A two-helix minibinder against an Arc family DNA-binding protein from Acinetobacter

The surface covered here is a long, mostly helical stretch of the target, where greasy and aromatic side chains alternate with acidic ones. The target is an Arc family DNA-binding protein from Acinetobacter, and the sequence shown may be one domain of it. The binder is a 74-residue minibinder that lays two helices along this stretch.

Target sequence: MARTDPQLNLRIPEDLKLRIENSAKLSGRSINSEAIHLFNVGLSAPEVADFINELENKISNLESENMDLHMQLIESESEKMDQLIEYQDKYFEQQDELIKLHQEMLKIFQKNSGLTKE
Starting binder sequence: MTLIEVAEEILRAQRANLRRARRVQRLSRRMKSGRTPPSYEARRAVEDEFFRIVRQGARNLRRAVRTYRELLRR

Backbone model:
Amino acid sequence: MARTDPQLNLRIPEDLKLRIENSAKLSGRSINSEAIHLFNVGLSAPEVADFINELENKISNLESENMDLHMQLIESESEKMDQLIEYQDKYFEQQDELIKLHQEMLKIFQKNSGLTKE
Amino acid sequence: MTLIEVAEEILRAQRANLRRARRVQRLSRRMKSGRTPPSYEARRAVEDEFFRIVRQGARNLRRAVRTYRELLRR
Repeated sequence: MARTDPQLNLRIPEDLKLRIENSAKLSGRSINSEAIHLFNVGLSAPEVADFINELENKISNLESENMDLHMQLIESESEKMDQLIEYQDKYFEQQDELIKLHQEMLKIFQKNSGLTKE
Repeated sequence: MTLIEVAEEILRAQRANLRRARRVQRLSRRMKSGRTPPSYEARRAVEDEFFRIVRQGARNLRRAVRTYRELLRR
């Protein structure tokens, strides 16, 4: 704990205190450092949940689009190649966005663990 | 291996999978731009490879979701 950091005084249930102490022991951090870590994780939870929900929605959309492409592949070979290329273009756009979301989420957890130190 | 390191590995796998998909797309576009229509077998081979890549991408995404849910619990 830095000497200039403010103090936060909390009254917490005994069970929670024990869980924090055990967590600190397992992680090899002080109780104060572990509490800070757990607060940062908790404060990030709504944003991470939103990212997870967005990923699941994108998976569902990709599965729906894949089924639509399968249904369209009954046509001529030339038309089938055009449809495949169109699907590939959409897949790349979606995958680029998903990779950006993954990078953003990874940065949040790296910051909370102290790996990137901001 | 930590969960953060697992997430980093999954990101690398996503990027590698996308590079593989771009190579398949380049082949698909060369086949379309050729002067003769692609044969059934040639189109099927490219299509099969692309769908294998899509399935691997879905596995990578599901693994990422599980990893981040576990990270959130800790």

At the start, the binder's first helix sets Leu18, Ala21 and Arg22 against the target's Phe92, while Arg29 and Lys32 form salt bridges with the target's Asp89 and Asp82. In the second helix, Tyr68 packs among the target's Ile52, His102, Met105, Leu106 and Phe109, and Arg62 and Arg69 pair with the target's Glu63 and Glu56.

Structures and outcomes alike are computed: no experiment has checked any of these effects, which are only what a model expects. Each design is compared with the parent sequence, the best one so far, and its swaps are kept only if it is predicted to do better.

1. Any predicted binding penalty from valine 65 to leucine, in the binder's second helix? Result: Yes, a penalty, so the parent sequence keeps Val65. Val65 packs on the target's Leu55, and Leu65 also reaches Ile52 and Glu56. Elsewhere, though, the backbone of binder Ala7 loses its hydrogen bond to His102, and Glu8 loses its own to Gln110. Those polar losses may outweigh the extra greasy contact.

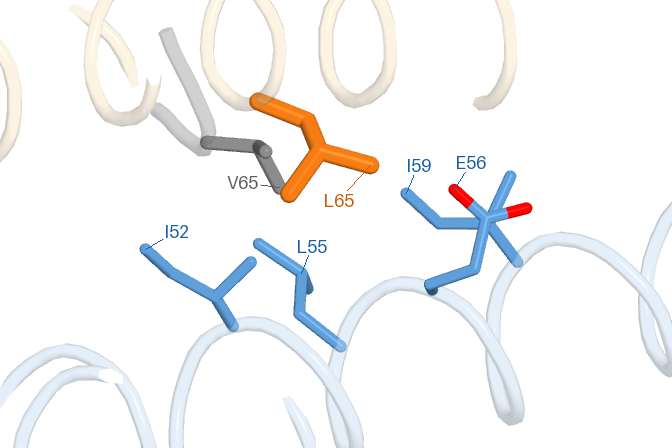
Valine 65 to leucine, with the old side chain gray, the new one orange and the target's Ile52, Leu55, Glu56 and Ile59 blue. Here and below, any dashes link polar atoms that lie close in one sampled model; the text goes by what most predictions agree on, which may be fewer bonds.

2. Predicted gain, loss or no change from glutamine 14 to histidine, in the first helix? Result: Loss, and Gln14 stays. Gln14 packs on the target's Ile99 and hydrogen-bonds to His102. The model cannot place His14 reliably, so the contacts offer no explanation for the drop.

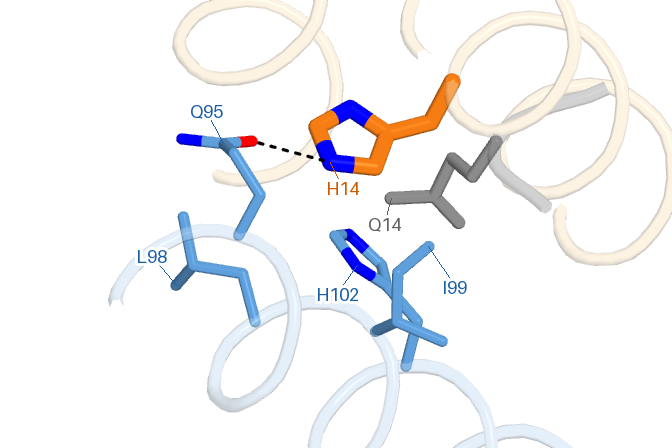
Glutamine 14 to histidine, beside the target's Gln95, Leu98, Ile99 and His102.

3. Would replacing the parent sequence with the variant carrying lysine 32 to serine (first helix) and tyrosine 68 to methionine (second helix) improve the predicted hit? Result: No, a setback, and neither swap is kept. Lys32 has a salt bridge with the target's Asp82 and packs on Ile85; Ser32 manages only a hydrogen bond to Asp82. Met68 still packs on Ile52, His102, Met105 and Phe109, but loses Leu106 and tyrosine's hydrogen bond to His102. Losing a positive charge beside Asp82 may hurt, though the two swaps cannot be told apart.

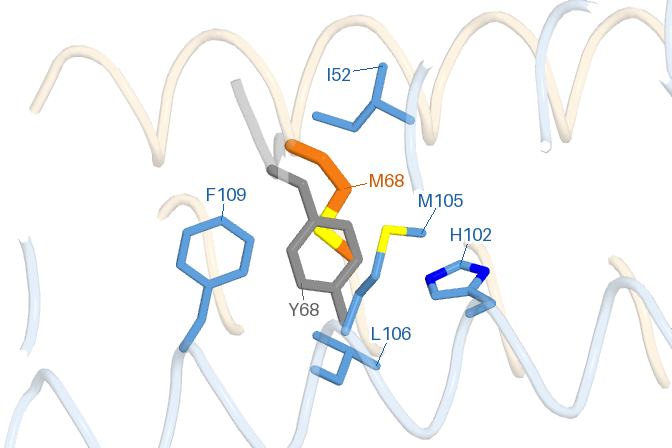
Tyrosine 68 to methionine, among the target's Ile52, His102, Met105, Leu106 and Phe109.

4. Claim: the variant with arginine 43 to leucine and leucine 72 to phenylalanine, both in the second helix, is predicted to bind the target about as well as the parent sequence. True or false? Result: False; the variant is expected to bind worse, and the parent stands. Arg43 forms a salt bridge with the target's Glu77, despite having Lys80 nearby, and packs on Met81. Leu43 only packs on Glu77 and Met81. Phe72 keeps Leu72's contacts with Ala45 and Val48 and adds Val41. The lost charge pairing is a plausible cause, but the swaps came together.

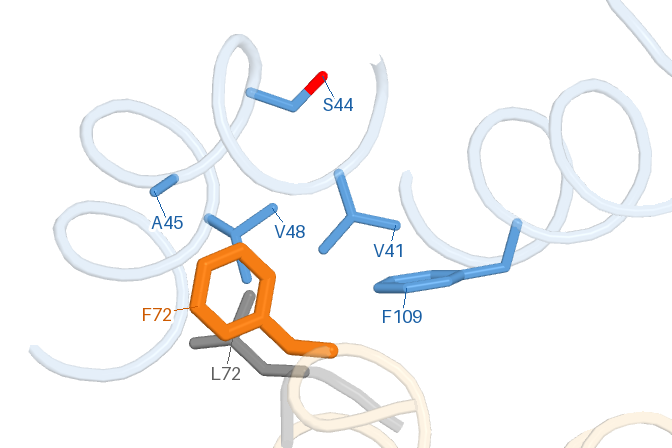
Leucine 72 to phenylalanine, near the target's Val41, Ser44, Ala45, Val48 and Phe109.

5. Will glutamine 25 to asparagine, in the first helix, let the binder engage the target more strongly, by prediction? Result: Yes, more strongly, and Asn25 joins the parent sequence. Gln25 packs on the target's Gln88 and Phe92 and hydrogen-bonds to Asp89. Asn25 keeps the packing on Phe92 but hydrogen-bonds to Gln88 instead. Both side chains are polar and uncharged, and the contacts do not show clearly why the shorter one does better.

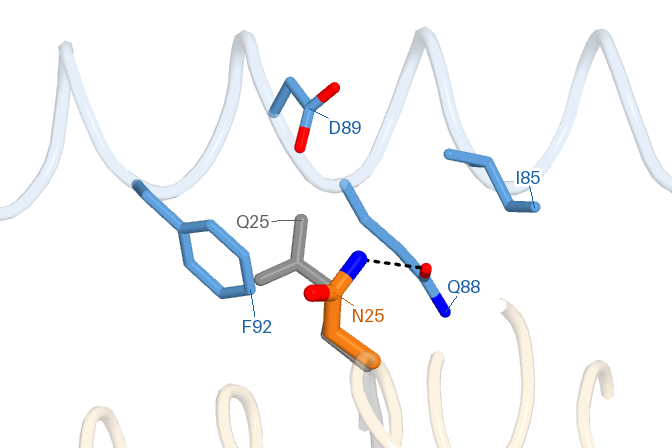
Glutamine 25 to asparagine, beside the target's Ile85, Gln88, Asp89 and Phe92.

6. Could you be kind and say whether, after glutamine 14 to asparagine (first helix) and arginine 62 to asparagine (second helix), the binder is predicted to attach better than before? Result: No, about as before, so the parent is unchanged. Asn14 hardly reaches the target's Ile99 and His102, and Asn62 gives up Arg62's packing on Ile59 and its salt bridge with Glu63. Binder Tyr68 gains a hydrogen bond to the backbone of His102, which may offset part of this.

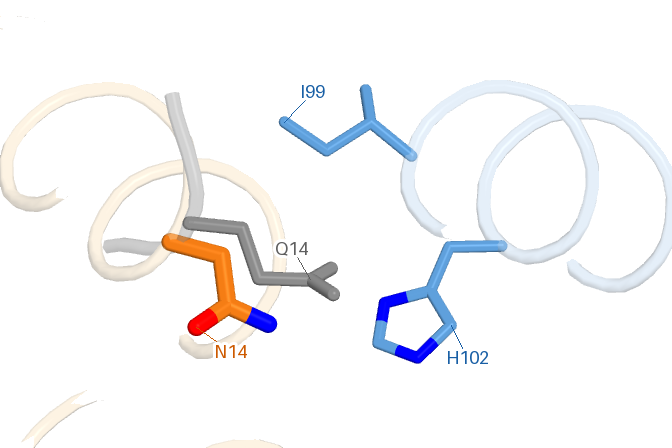
Glutamine 14 to asparagine, beside the target's Ile99 and His102.

7. Any predicted binding penalty from isoleucine 4 to leucine, near the start of the first helix? Result: None, and no bonus either; Ile4 stays. Ile4 packs on the target's Gln110, Leu4 on the neighboring Phe109. The two side chains are equally greasy and alike in size, so an even trade is plausible.

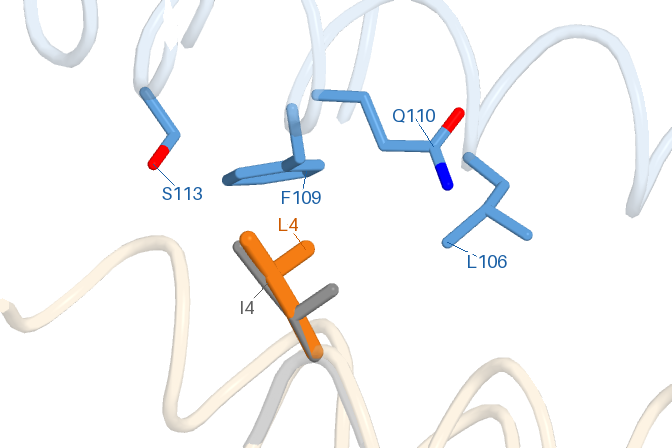
Isoleucine 4 to leucine, near the target's Leu106, Phe109, Gln110 and Ser113, with the old binder laid onto the new pose.

8. Predicted gain, loss or no change from asparagine 25 to histidine? Result: No change, and the parent sequence keeps Asn25. Asn25 hydrogen-bonds to the target's Gln88 and packs on Phe92. His25 packs on both and hydrogen-bonds to Asp89. Each offers one hydrogen bond plus contact with Phe92, which may be why they come out level.

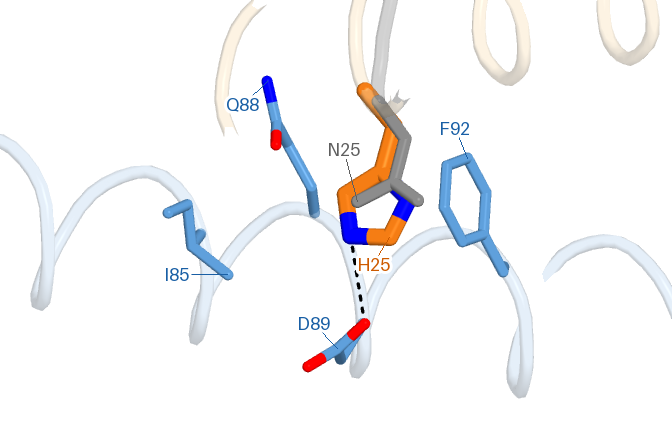
Asparagine 25 to histidine, beside the target's Ile85, Gln88, Asp89 and Phe92.

9. Would replacing the parent sequence with the variant carrying lysine 32 to arginine and tyrosine 68 to phenylalanine improve the predicted hit? Result: Yes, an improvement, and both swaps are carried forward. Arg32 keeps the salt bridge with the target's Asp82 and the packing on Met81 and Ile85, losing only a hydrogen bond to Ser78. Phe68 keeps the packing on His102, Met105, Leu106 and Phe109 without tyrosine's hydrogen bond to His102. A fully greasy ring may suit that pocket, but the credit is shared.

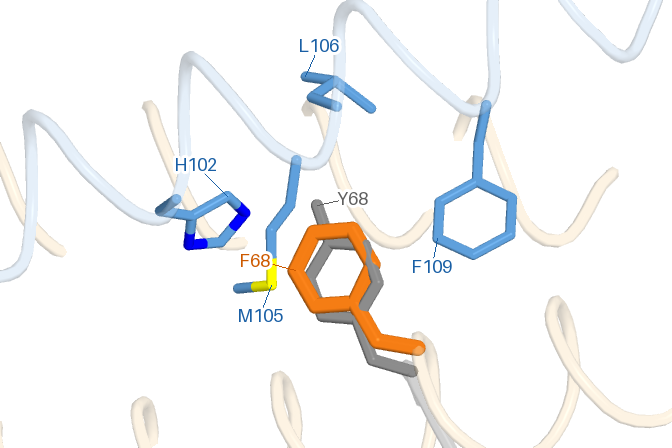
Tyrosine 68 to phenylalanine, among the target's His102, Met105, Leu106 and Phe109.

10. Claim: the variant with arginine 22 to leucine (first helix) and phenylalanine 68 to methionine (second helix) and the parent sequence are predicted to bind about equally. True or false? Result: False; the variant is expected to bind worse, and the parent stands. Arg22 packs on the target's Phe92 and forms a salt bridge with Asp96; Leu22 keeps only the packing. Met68 touches the same four residues as Phe68. The missing salt bridge is a likely contributor, though neither swap was tested alone.

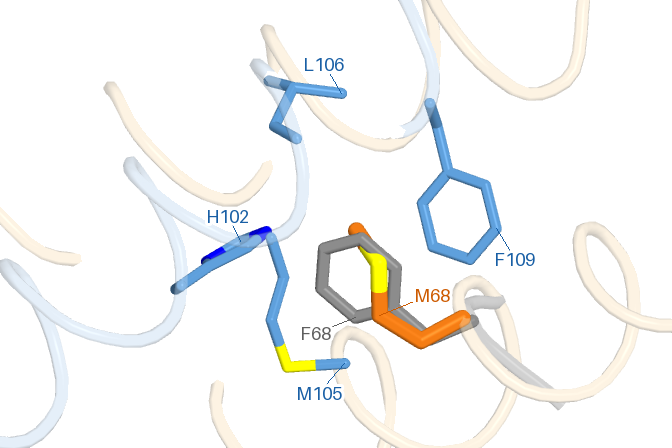
Phenylalanine 68 to methionine, among the target's His102, Met105, Leu106 and Phe109.

11. Will proline 38 to glutamate, in the loop between the helices, together with alanine 64 to leucine, in the second helix, let the binder engage the target more strongly, by prediction? Result: No, far less strongly, and both are dropped. Pro38 packs on the target's Met81, which Glu38 scarcely meets. Leu64 packs on His102, where Ala64 has little contact, while Ala7's backbone hydrogen bond and the packing of Ile10 and Leu11 on His102 all disappear. Leucine's added bulk may disturb that area, but the swaps cannot be separated.

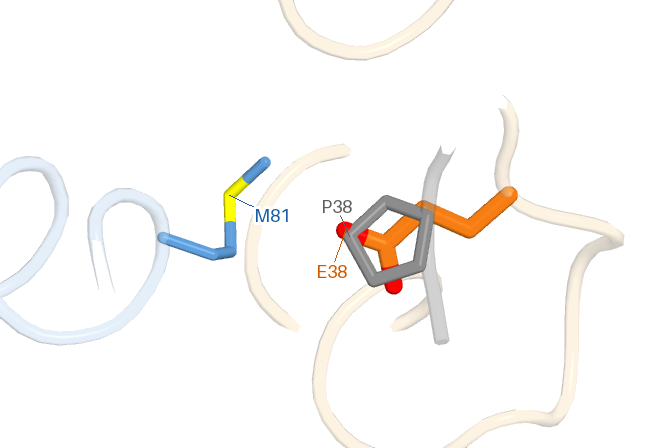
Proline 38 to glutamate, near the target's Met81, with the old binder laid onto the new pose.

12. Could you be kind and say whether, after serine 39 to leucine in the same loop, the binder is predicted to attach better than before? Result: No, about as before, and Ser39 stays. Ser39 just grazes the target's Glu77, and Leu39 has no lasting contact at all. With so little at stake here, a level result is unsurprising.

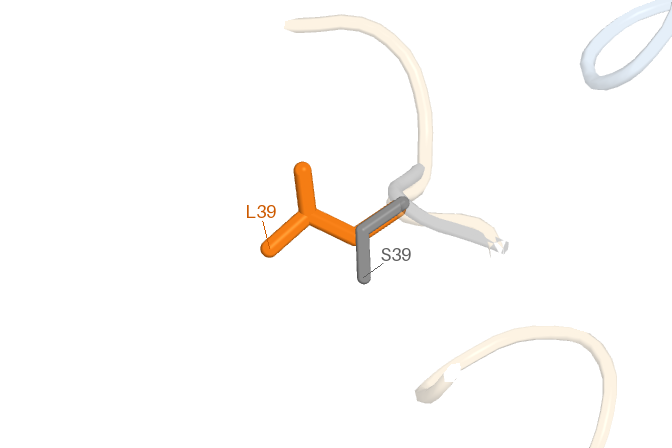
Serine 39 to leucine, with no target residue close enough to be drawn.

13. Any predicted binding penalty from arginine 15 to valine, in the first helix? Result: None, and no bonus either; the parent keeps Arg15. Arg15 packs on the target's Ile99 and hydrogen-bonds to Gln103. Val15 keeps the packing, but its greasy side chain cannot hydrogen-bond. That bond apparently adds little.

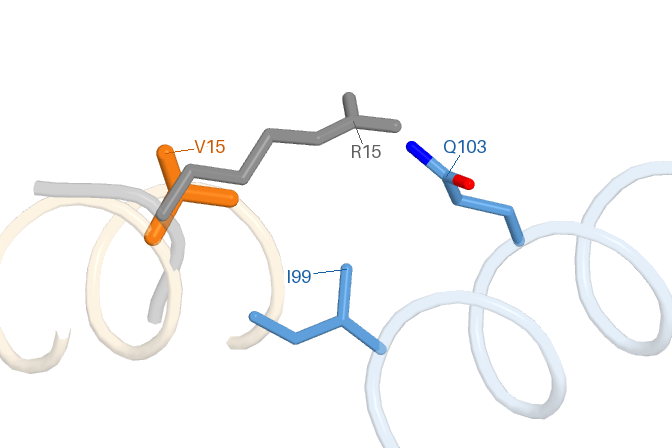
Arginine 15 to valine, beside the target's Ile99 and Gln103.

14. Predicted gain, loss or no change from leucine 18 to valine, in the first helix? Result: No change, and Leu18 stays. Leu18 packs on the target's Phe92 and Gln95; the smaller Val18 reaches only Gln95. Binder Gln14 picks up a hydrogen bond to Gln95, which may compensate.

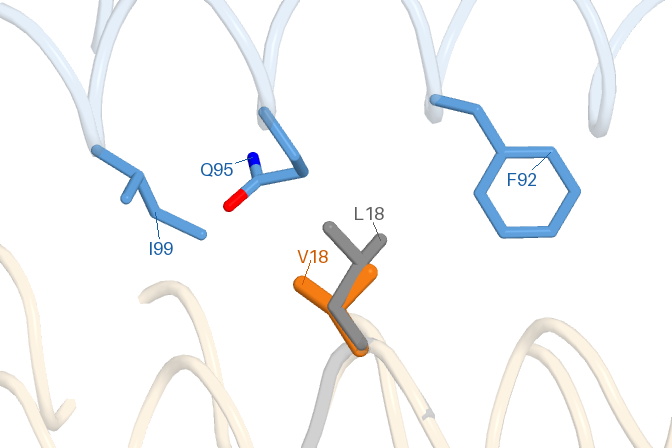
Leucine 18 to valine, near the target's Phe92, Gln95 and Ile99, with the old binder laid onto the new pose.

15. Would replacing the parent sequence with the variant carrying arginine 20 to alanine (first helix) and arginine 43 to lysine (second helix) improve the predicted hit? Result: No, a large setback, and neither is kept. Position 20 has no steady contact with the target before or after. Arg43 has a salt bridge with the target's Glu77 and packs on Lys80 and Met81; Lys43 keeps only Met81. Lysine carries the same charge, and the contacts do not account for so big a drop.

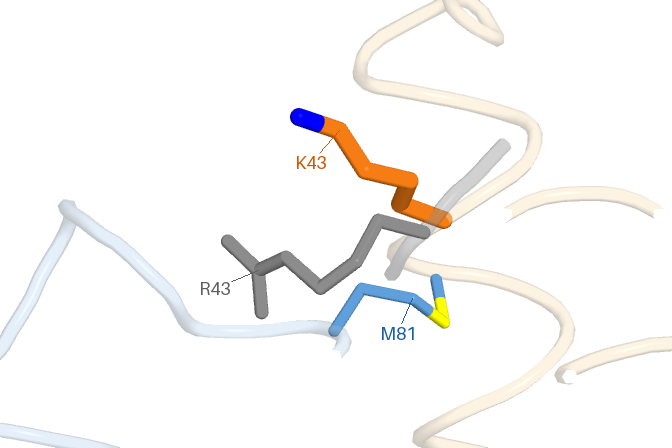
Arginine 43 to lysine, near the target's Met81, with the old binder laid onto the new pose.

16. Claim: the variant with leucine 72 to methionine, near the end of the second helix, and the parent sequence are predicted to bind about equally. True or false? Result: True, about equally, so Leu72 stays. In this parent Leu72 makes only slight contact with the target's Phe109, whereas Met72 packs on Ala45, Val48 and Phe109. Why the added contact brings no predicted benefit is unclear.

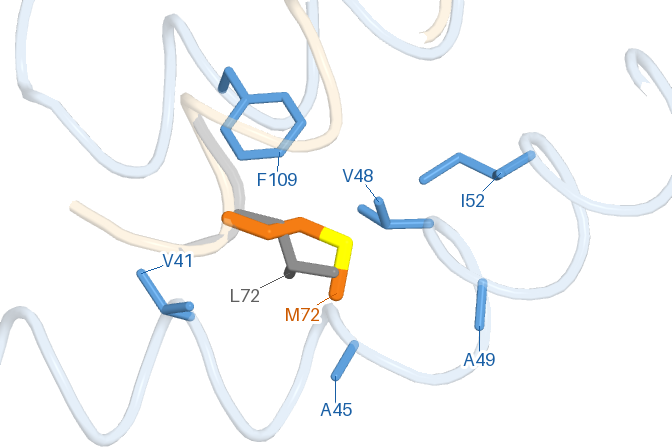
Leucine 72 to methionine, near the target's Val41, Ala45, Val48, Ala49, Ile52 and Phe109, with the old binder laid onto the new pose.

17. Will alanine 58 to phenylalanine, in the second helix, let the binder engage the target more strongly, by prediction? Result: Yes, more strongly, and Phe58 joins the parent sequence. Ala58 has no steady contact, while Phe58 packs on the target's Leu62, Glu63, Asn66 and Tyr91. Ala7's backbone hydrogen bond to His102 is lost, yet the prediction still improves. A large aromatic side chain probably fills space that alanine is too small to reach.

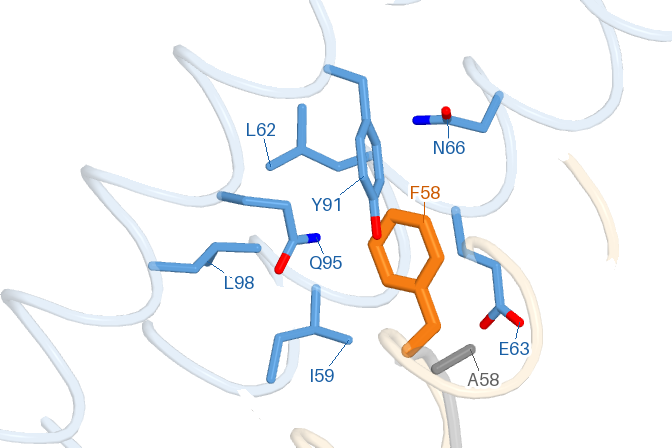
Alanine 58 to phenylalanine, near the target's Ile59, Leu62, Glu63, Asn66, Tyr91, Gln95 and Leu98, with the old binder laid onto the new pose.

18. Could you be kind and say whether, after phenylalanine 51 to methionine and valine 65 to leucine, both in the second helix, the binder is predicted to attach better than before? Result: No, about as before, and the parent is unchanged. Phe51 packs on the target's His70, Leu73 and Tyr87; Met51 loses Leu73. Leu65 adds Ile52 to Val65's contacts with Leu55 and Glu56. These small gains and losses may cancel.

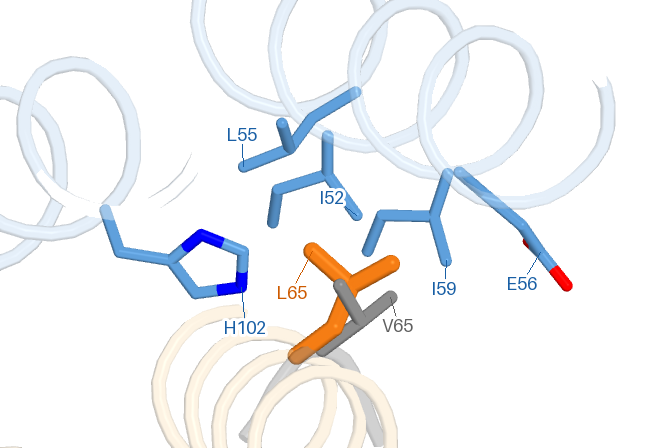
Valine 65 to leucine, near the target's Ile52, Leu55, Glu56, Ile59 and His102.

19. Any predicted binding penalty from arginine 62 to lysine? Result: None, and no bonus either; Arg62 stays. Arg62 packs on the target's Ile59, hydrogen-bonds to Ser60 and forms a salt bridge with Glu63. Lys62 gives up the hydrogen bond but keeps the rest, as its matching positive charge would suggest.

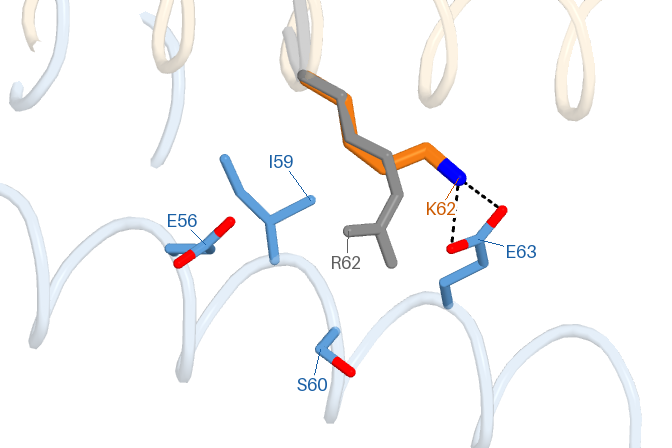
Arginine 62 to lysine, beside the target's Glu56, Ile59, Ser60 and Glu63.

The overall best is the sequence from design 17. It differs from the start by glutamine 25 to asparagine, lysine 32 to arginine, alanine 58 to phenylalanine and tyrosine 68 to phenylalanine, and is predicted to bind far better.

Final binder sequence: MTLIEVAEEILRAQRANLRRARRVNRLSRRMRSGRTPPSYEARRAVEDEFFRIVRQGFRNLRRAVRTFRELLRR

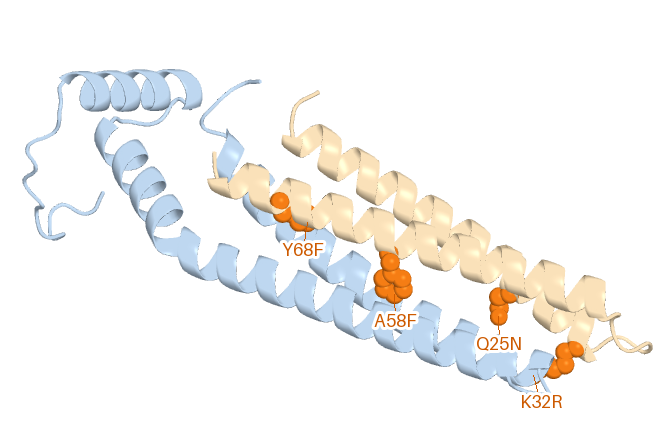
The whole final complex, with the target pale blue, the binder pale orange and the side chains that differ from the start as orange spheres.

What does this target want from a binder? The predictions favor large aromatic side chains in the second helix. Phenylalanine at 58 earns its place alone, against Leu62, Glu63, Asn66 and Tyr91. Phenylalanine at 68 suits the pocket around His102, Met105, Leu106 and Phe109, although it arrived with arginine 32; methionine there did worse twice, each time with a second swap. Position 72 wants a greasy side chain, and leucine and methionine serve equally. At 65, valine is the safer choice, since leucine lost alone and only drew level alongside another swap.

The acidic residues favor positive partners: arginine 32 for Asp82 and arginine 22 for Asp96. Arginine 43 looks worth keeping, since both designs that replaced it fell, though neither tested it alone. Position 62 is more forgiving, with arginine and lysine level. At 25, a small polar asparagine beats glutamine and matches histidine.

Positions 4, 15, 18 and 39 tolerated the single swaps tried, so they offer little leverage so far. The predictions advise against histidine at 14, and against pairing glutamate 38 with leucine 64, though which of those two does the harm remains open.